User: The target is a polymerase nucleotidyl transferase domain-containing protein from Alphaproteobacteria: MDANTHPMDRDEVLNRLRRHQPALRALGVRHLSLFGSLARREARADSDVDVLLDIDPATPVSLLGIVRIQNDLSRLLGRPVDVAEAAAMKPEMRERVLREAVSAF

The starting binder is a nanobody, numbered sequentially along its chain: QVQLVESGGGLVQAGGSLRLSCAASGISISEYEMAWYRQDPGKQRALVARINRYDSANYDDSVKGRFTISRDNAKNTVHLQMNSLKPEDTAVYYCNAYRVRSGRQYWGQGTQVTVSS

Predicted starting complex, target first:
Amino acid sequence: MDANTHPMDRDEVLNRLRRHQPALRALGVRHLSLFGSLARREARADSDVDVLLDIDPATPVSLLGIVRIQNDLSRLLGRPVDVAEAAAMKPEMRERVLREAVSAF
Amino acid sequence: QVQLVESGGGLVQAGGSLRLSCAASGISISEYEMAWYRQDPGKQRALVARINRYDSANYDDSVKGRFTISRDNAKNTVHLQMNSLKPEDTAVYYCNAYRVRSGRQYWGQGTQVTVSS
Repeated sequence: MDANTHPMDRDEVLNRLRRHQPALRALGVRHLSLFGSLARREARADSDVDVLLDIDPATPVSLLGIVRIQNDLSRLLGRPVDVAEAAAMKPEMRERVLREAVSAF
Repeated sequence: QVQLVESGGGLVQAGGSLRLSCAASGISISEYEMAWYRQDPGKQRALVARINRYDSANYDDSVKGRFTISRDNAKNTVHLQMNSLKPEDTAVYYCNAYRVRSGRQYWGQGTQVTVSS
């Protein structure tokens, strides 16, 4: 099945992310949410996936670690993934993103 | 035709500050993850700082707290504010634009930063 020719299903993406939770927690991801067009159920077939990470402060993730997580998620979902770290965002932007965020875990 | 043009490099004494600028044309940086890389002689470029489309910024540990990456989508520019400079920060700094959706990326020509004792 070619996901690039159909609108993304938010629930399927959430399910894939939930199944991958142990691997993400091992990398220091405490919580993970979708935001953007997919979270609003407005994604088109060519949309990327916007992901909000909450990183455990006790297991900080390096700059290269964030890049690796973004690449791993793109492979997992078969689509480009844009990763934002909650603690790295300005408070105003974080509040806007959180209002629409849909928790995977 | 996409161009990224860096400016603001130069010679500065240790403890000083520089502000690097990257002016983009041919793309709207609002659609791009922007980054600064550095290159030491004979080595590959190393990622120093990145900022995604939602202003989520991450830094190499060696510059955290001293450097700040920022983007100005209205002026189509990216900056690296470099404070408390050390001789170890001496390198050529490159601007990079990366479009997550396509994997497409572009590089600037580089600007030299030299920090003297």

Where do they meet?

Advisor: The target offers an acidic patch (D46, D48, D50, D82) near F35, a strand running from V81 to E85, and a helical face bearing L63, I66 and Q70. The nanobody meets these with CDR2, parts of CDR1 and CDR3, and framework L47. All structures and binding effects here are computed, not measured. Each design is compared with the reference, the best one so far.

User: Take the binder substitutions R50->I and Y59->V in CDR2, with R101->M in CDR3. R50 packs against target L63 and hydrogen-bonds to Q70; Y59 grazes L63, and R101 grazes D46, D48 and P80. Is the predicted effect enhancing, neutral or detrimental?

Advisor: Strongly detrimental. No reliable pose emerges. Isoleucine cannot hydrogen-bond to Q70, which may matter, but the substitutions aren't separated.

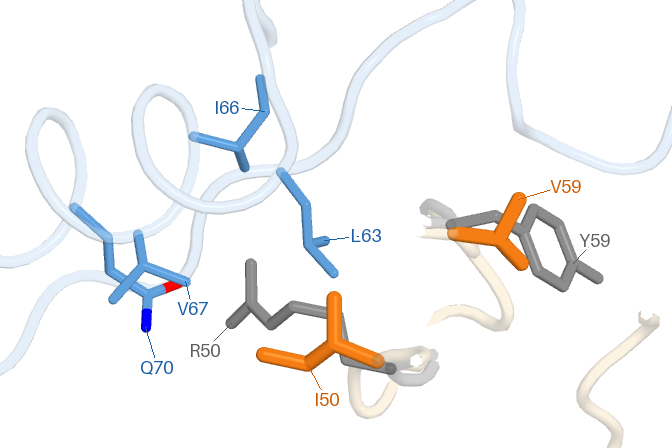
R50->I and Y59->V near target L63, I66 and Q70, with old side chains gray, new ones orange and target residues blue. These views use one predicted model apiece and draw its polar contacts as dashes; the text follows the consensus of the predictions, so the two can differ.

User: Binder N52 hydrogen-bonds to target D82 and the V83 backbone. Is N52->M predicted to improve binding, or is it a liability?

Advisor: A severe liability, leaving the binder's placement uncertain. The strand probably needs a compact polar partner, and methionine is longer and lacks the amide.

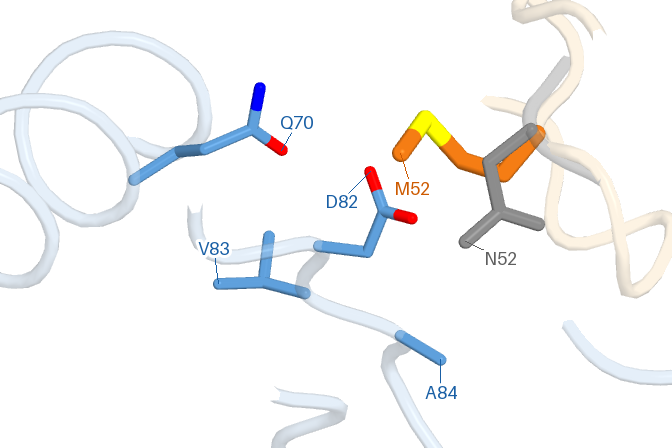
N52->M near target D82 and V83.

User: Binder Y54 lies against target F35 and D50, hydrogen-bonding to D50. Imagine only Y54->N changes. How does predicted affinity compare?

Advisor: Much lower than the reference. N54 still meets F35 but loses D50, and binder V100 slips off D82. Asparagine is probably too short to span both partners.

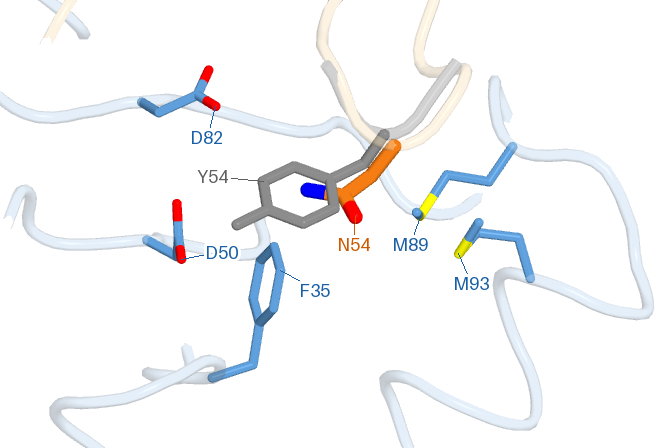
Y54->N near target F35 and D50.

User: Neither S28 in CDR1 nor Y98 in CDR3 makes lasting contact. How do S28->D and Y98->F affect the computed favourability of binding?

Advisor: It is essentially unaffected. The new residues also stay clear of the target, which likely explains it. The starting design remains the reference.

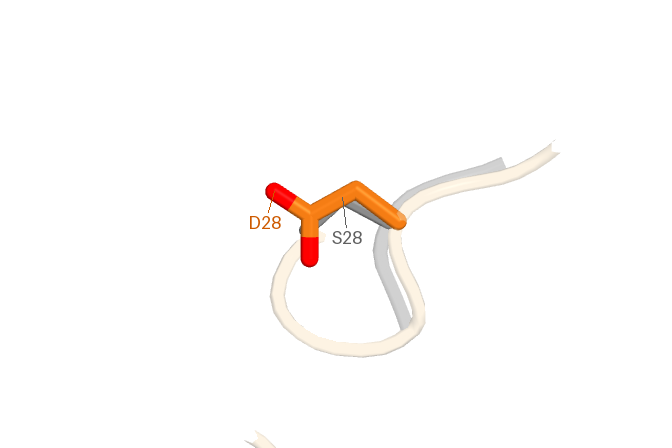
S28->D, with no target residue close enough to draw.

User: Binder S56 rests on target A84 and hydrogen-bonds to the E85 backbone. R50 meets L63 and Q70, and Y59 brushes L63. Is the R50->F, S56->D, Y59->R variant a stronger predicted binder?

Advisor: No, far weaker, with no dependable pose. Losing the Q70 bond or placing an acid near E85 could each contribute.

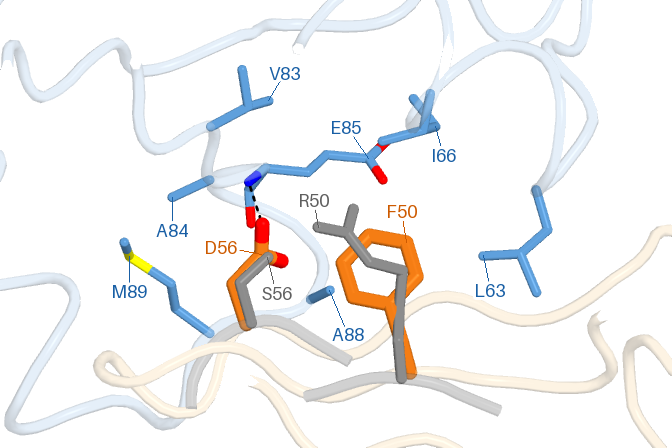
R50->F and S56->D near target L63, A84 and E85.

User: Binder D55 in CDR2 only skims target A88 and M89, and S28 is clear of the target. With S28->D and D55->E, is the binder predicted to lose grip?

Advisor: No, its modelled grip tightens, and this becomes the reference. E55 forms a salt bridge with target K90, while D28 contacts nothing. Since S28->D appeared in a neutral design, glutamate's longer reach is the likelier cause.

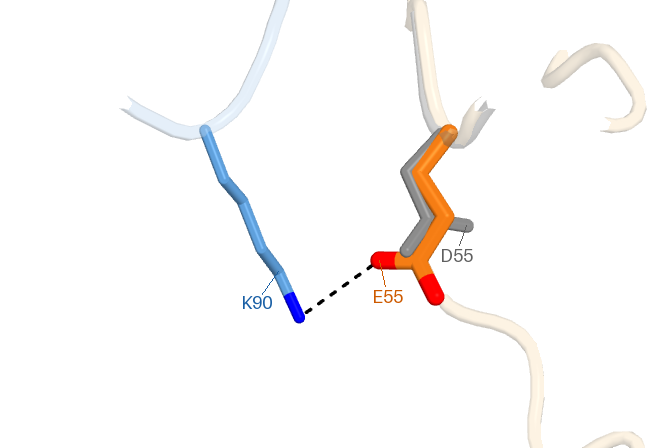
D55->E near target K90.

User: In CDR3, R101 lightly touches target D46, D48 and P80, while Y98 and S102 have no steady partners. How would you classify the predicted effect of Y98->H, R101->K and S102->T?

Advisor: Enhancing, so all three carry forward. K101 packs against D46 and forms a salt bridge with it; H98 and T102 stay out of contact. Lysine may fit this edge of the acidic patch better, though its contribution isn't isolated.

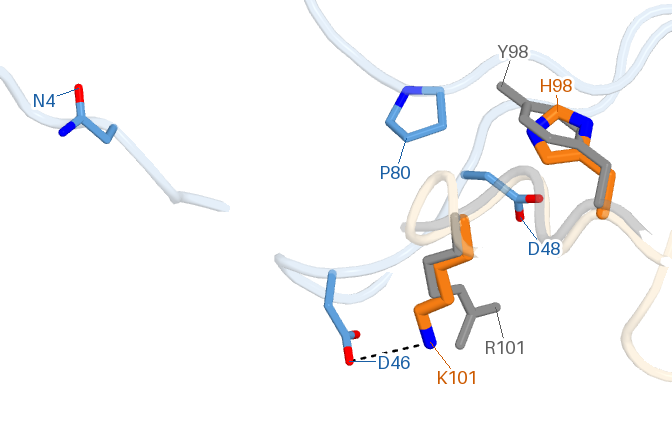
R101->K and Y98->H near target D46, D48 and P80.

User: Binder R50 now hydrogen-bonds to the target's V83 backbone, besides meeting Q70 and L63. Does R50->Q help or hurt predicted binding?

Advisor: It hurts greatly. Q50 keeps the L63 packing but loses the hydrogen bonds. Binder E33 also no longer sits near the like-charged D82, which brings no rescue. Arginine's length and spread of hydrogen-bond donors seem necessary to link helix and strand.

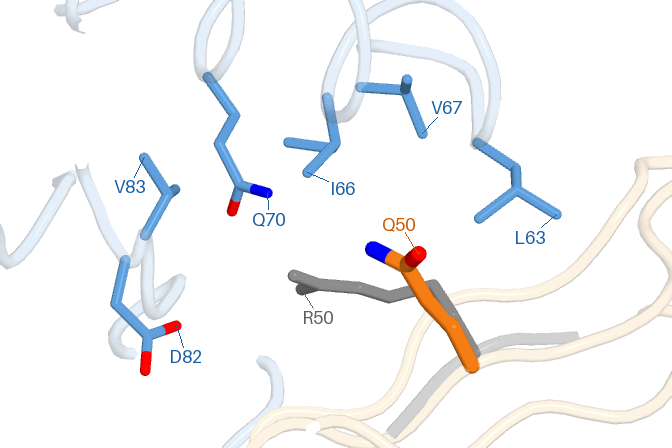
R50->Q near target L63, Q70 and V83.

User: Suppose the only difference is Y54->E, replacing the tyrosine that contacts target F35 and D50. What affinity is expected?

Advisor: Far below the reference. Like asparagine, glutamate retains F35 and loses D50, and it brings negative charge toward an acidic patch. Both results suggest a need for tyrosine's ring and distant hydroxyl.

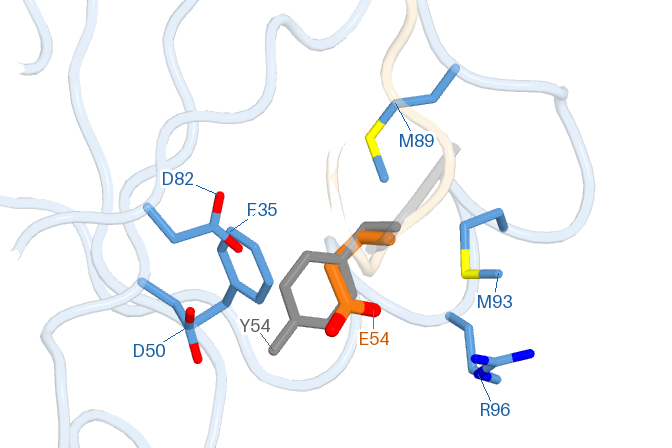
Y54->E near target F35 and D50.

User: Binder E33 in CDR1 lies near target D82, N52 bonds to D82 and V83, and V100 in CDR3 sits against P80 and D82. What do E33->S, N52->F and V100->F do to computed favourability?

Advisor: It drops sharply, and no convincing complex forms. Losing N52 was damaging alone and could suffice, so this says little about the other two.

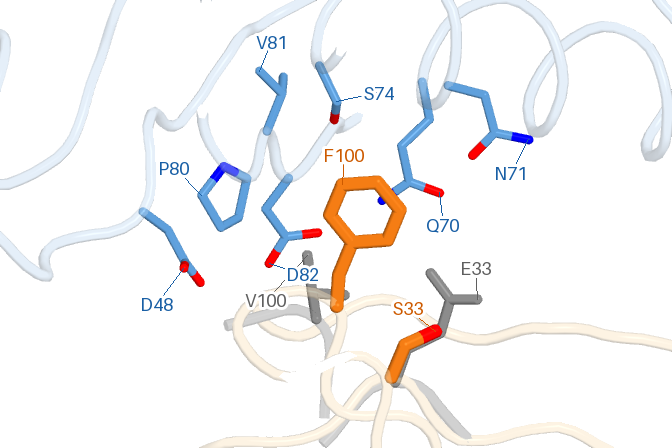
V100->F and E33->S near target P80, V81 and D82.

User: Does V100->A alone, trimming the side chain that lies on target P80 and D82, give a stronger predicted binder?

Advisor: No, weaker. A100 leaves D82 and only grazes P80. Valine's branches probably fill space that alanine leaves empty.

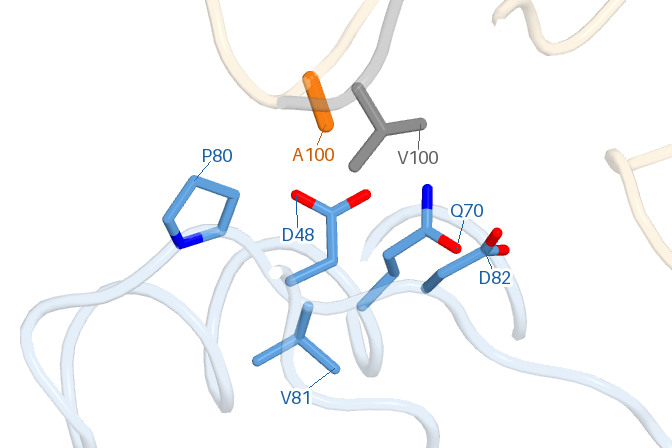
V100->A near target P80 and D82.

User: Binder R53 forms salt bridges with target D48, D50 and D82, while S56 meets A84 and the E85 backbone. Would R53->H with S56->M loosen the modelled grip?

Advisor: Yes, drastically, with no trustworthy pose. Histidine is shorter and mostly uncharged, a poor match for clustered aspartates, and methionine lacks serine's hydroxyl. Either could be responsible.

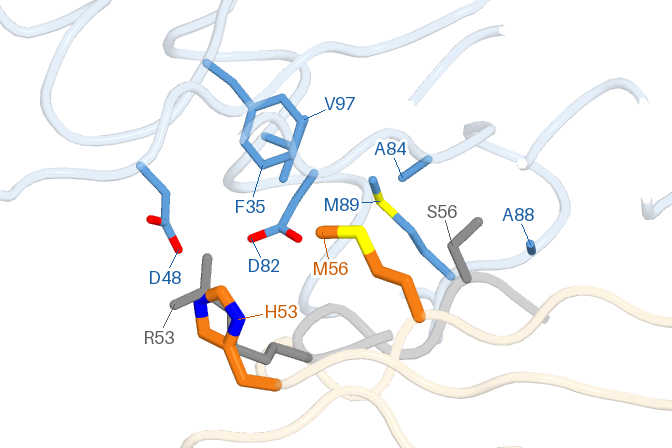
S56->M and R53->H near target D48, D82 and A84.

User: Binder E55 packs against target K90 and forms a salt bridge with it. Is E55->G predicted to be enhancing, neutral or detrimental?

Advisor: Enhancing, and it becomes the reference. G55 gives up K90 and merely brushes A88 and M89, so contacts don't explain the gain. Glycine may let the CDR2 turn adopt a more comfortable shape, outweighing the salt bridge.

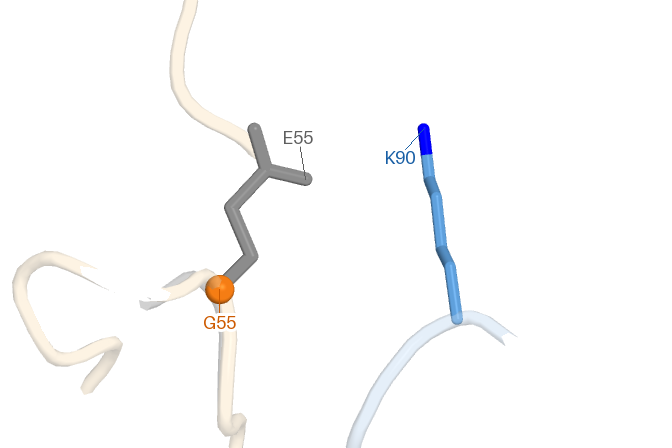
E55->G near target K90.

User: R53 pairs with target D48, D50 and D82, S56 meets A84 and E85, and Y59 skims L63. Are R53->K, S56->D and Y59->L a predicted improvement or a liability?

Advisor: A major liability. K53 keeps D48 and D82 but misses D50. D56 retains the backbone bond and packs on A84, E85 and A88, while L59 still skims L63. Hydrogen bonds also vanish from binder R50 to Q70, N52 to D82, and the A57 backbone to the A88 backbone. This suggests CDR2 shifts as a whole, with no single culprit identifiable.

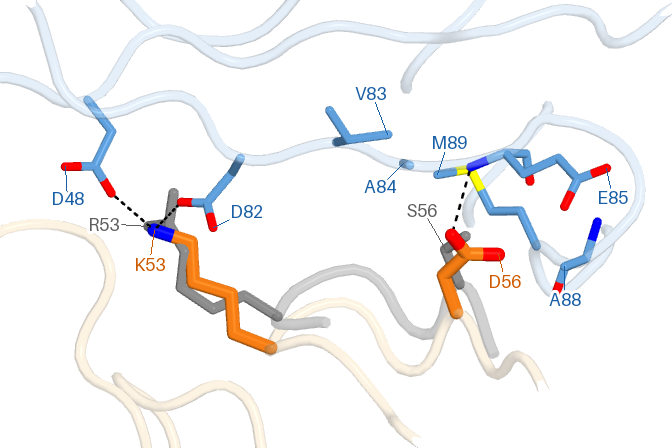
S56->D and R53->K near target D48, D82, A84 and E85.

User: Binder E33 sits close to target D82, both negatively charged. With only E33->V, how does expected affinity compare?

Advisor: Lower than the reference. V33 hardly touches D82, while binder R50 gains a salt bridge to D82 and V100 gains packing on V81. Those contacts don't explain the loss. Perhaps E33 helps position the binder's nearby arginines.

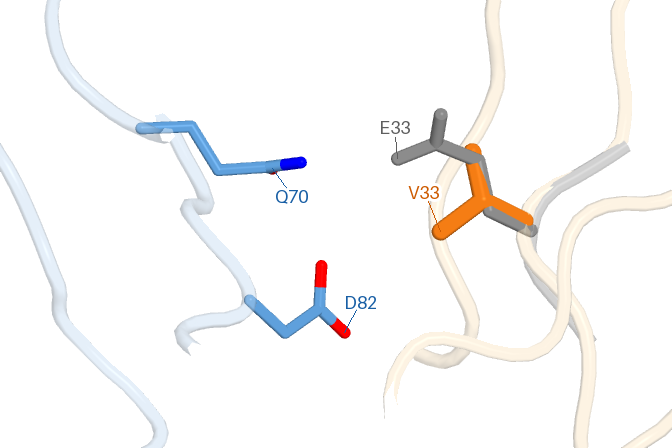
E33->V near target Q70 and D82.

User: R50 contacts target L63, Q70 and V83, N52 bonds to D82 and V83, and Y54 meets F35 and D50. How does computed favourability respond to R50->K, N52->Y and Y54->W?

Advisor: It falls steeply, and the pose is unresolved. Lysine keeps the charge and tryptophan the aromatic character, but neither copies the original hydrogen-bond geometry, and tyrosine may crowd the strand. Their shares can't be separated.

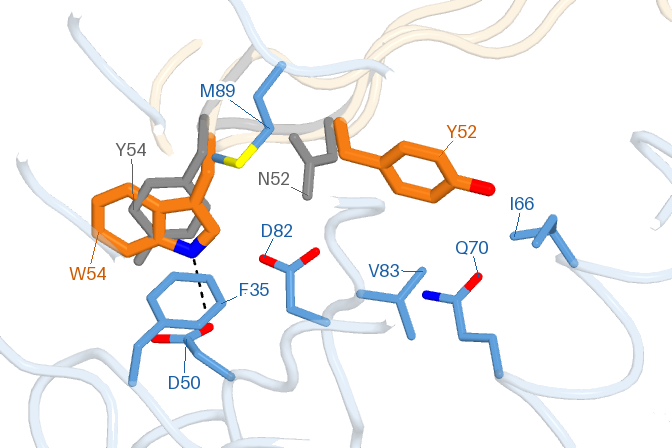
Y54->W and N52->Y near target F35, D50, D82 and V83.

User: E33 neighbours target D82, Y54 contacts F35 and D50, and S56 contacts A84 and E85. Is the E33->Y, Y54->G, S56->A variant predicted to beat the reference?

Advisor: No, it is much weaker, without a credible pose. Removing Y54's side chain could be enough, given the earlier substitutions there, though the other changes may add to it.

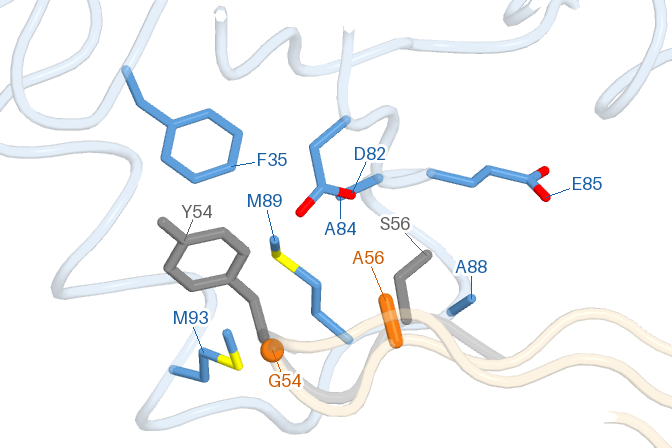
S56->A and Y54->G near target F35, A84 and E85.

User: Which design is best overall?

Advisor: The one carrying S28->D, D55->G, Y98->H, R101->K and S102->T: QVQLVESGGGLVQAGGSLRLSCAASGIDISEYEMAWYRQDPGKQRALVARINRYGSANYDDSVKGRFTISRDNAKNTVHLQMNSLKPEDTAVYYCNAHRVKTGRQYWGQGTQVTVSS

It is predicted to bind far better than the start, with a confidently modelled interface.

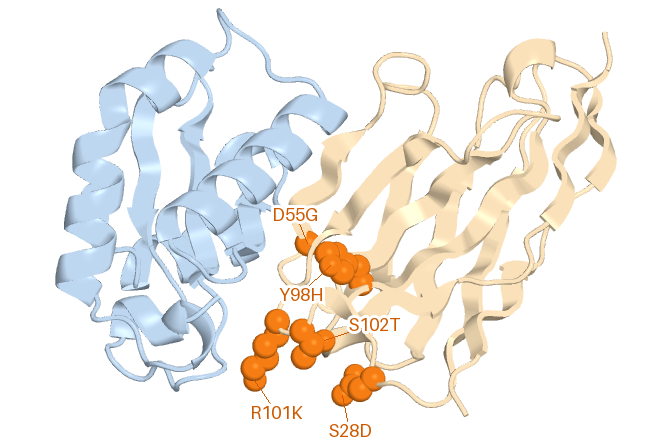
The final complex, with the target pale blue, the binder pale orange and side chains that differ from the start as orange spheres.

User: What does this target want from a binder?

Advisor: The predictions favor a precise, largely polar CDR2. Arginine at binder position 50 links target L63, Q70 and V83, asparagine at 52 bonds to D82 and V83, and tyrosine at 54 spans F35 and D50. Arginine at 53, facing the aspartates, and serine at 56, by E85, also look worth keeping, though they were only changed alongside other residues. Binder L47, A57 and N58 add contacts but are untested.

Around that core, the predictions favor glycine at 55, valine's bulk at 100, glutamate at 33, and probably lysine at 101 beside target D46. They argue against shortening the side chains at 50, 54 and 100, putting large hydrophobic residues at 52, or assuming that an extra salt bridge or one less like-charge pair must help.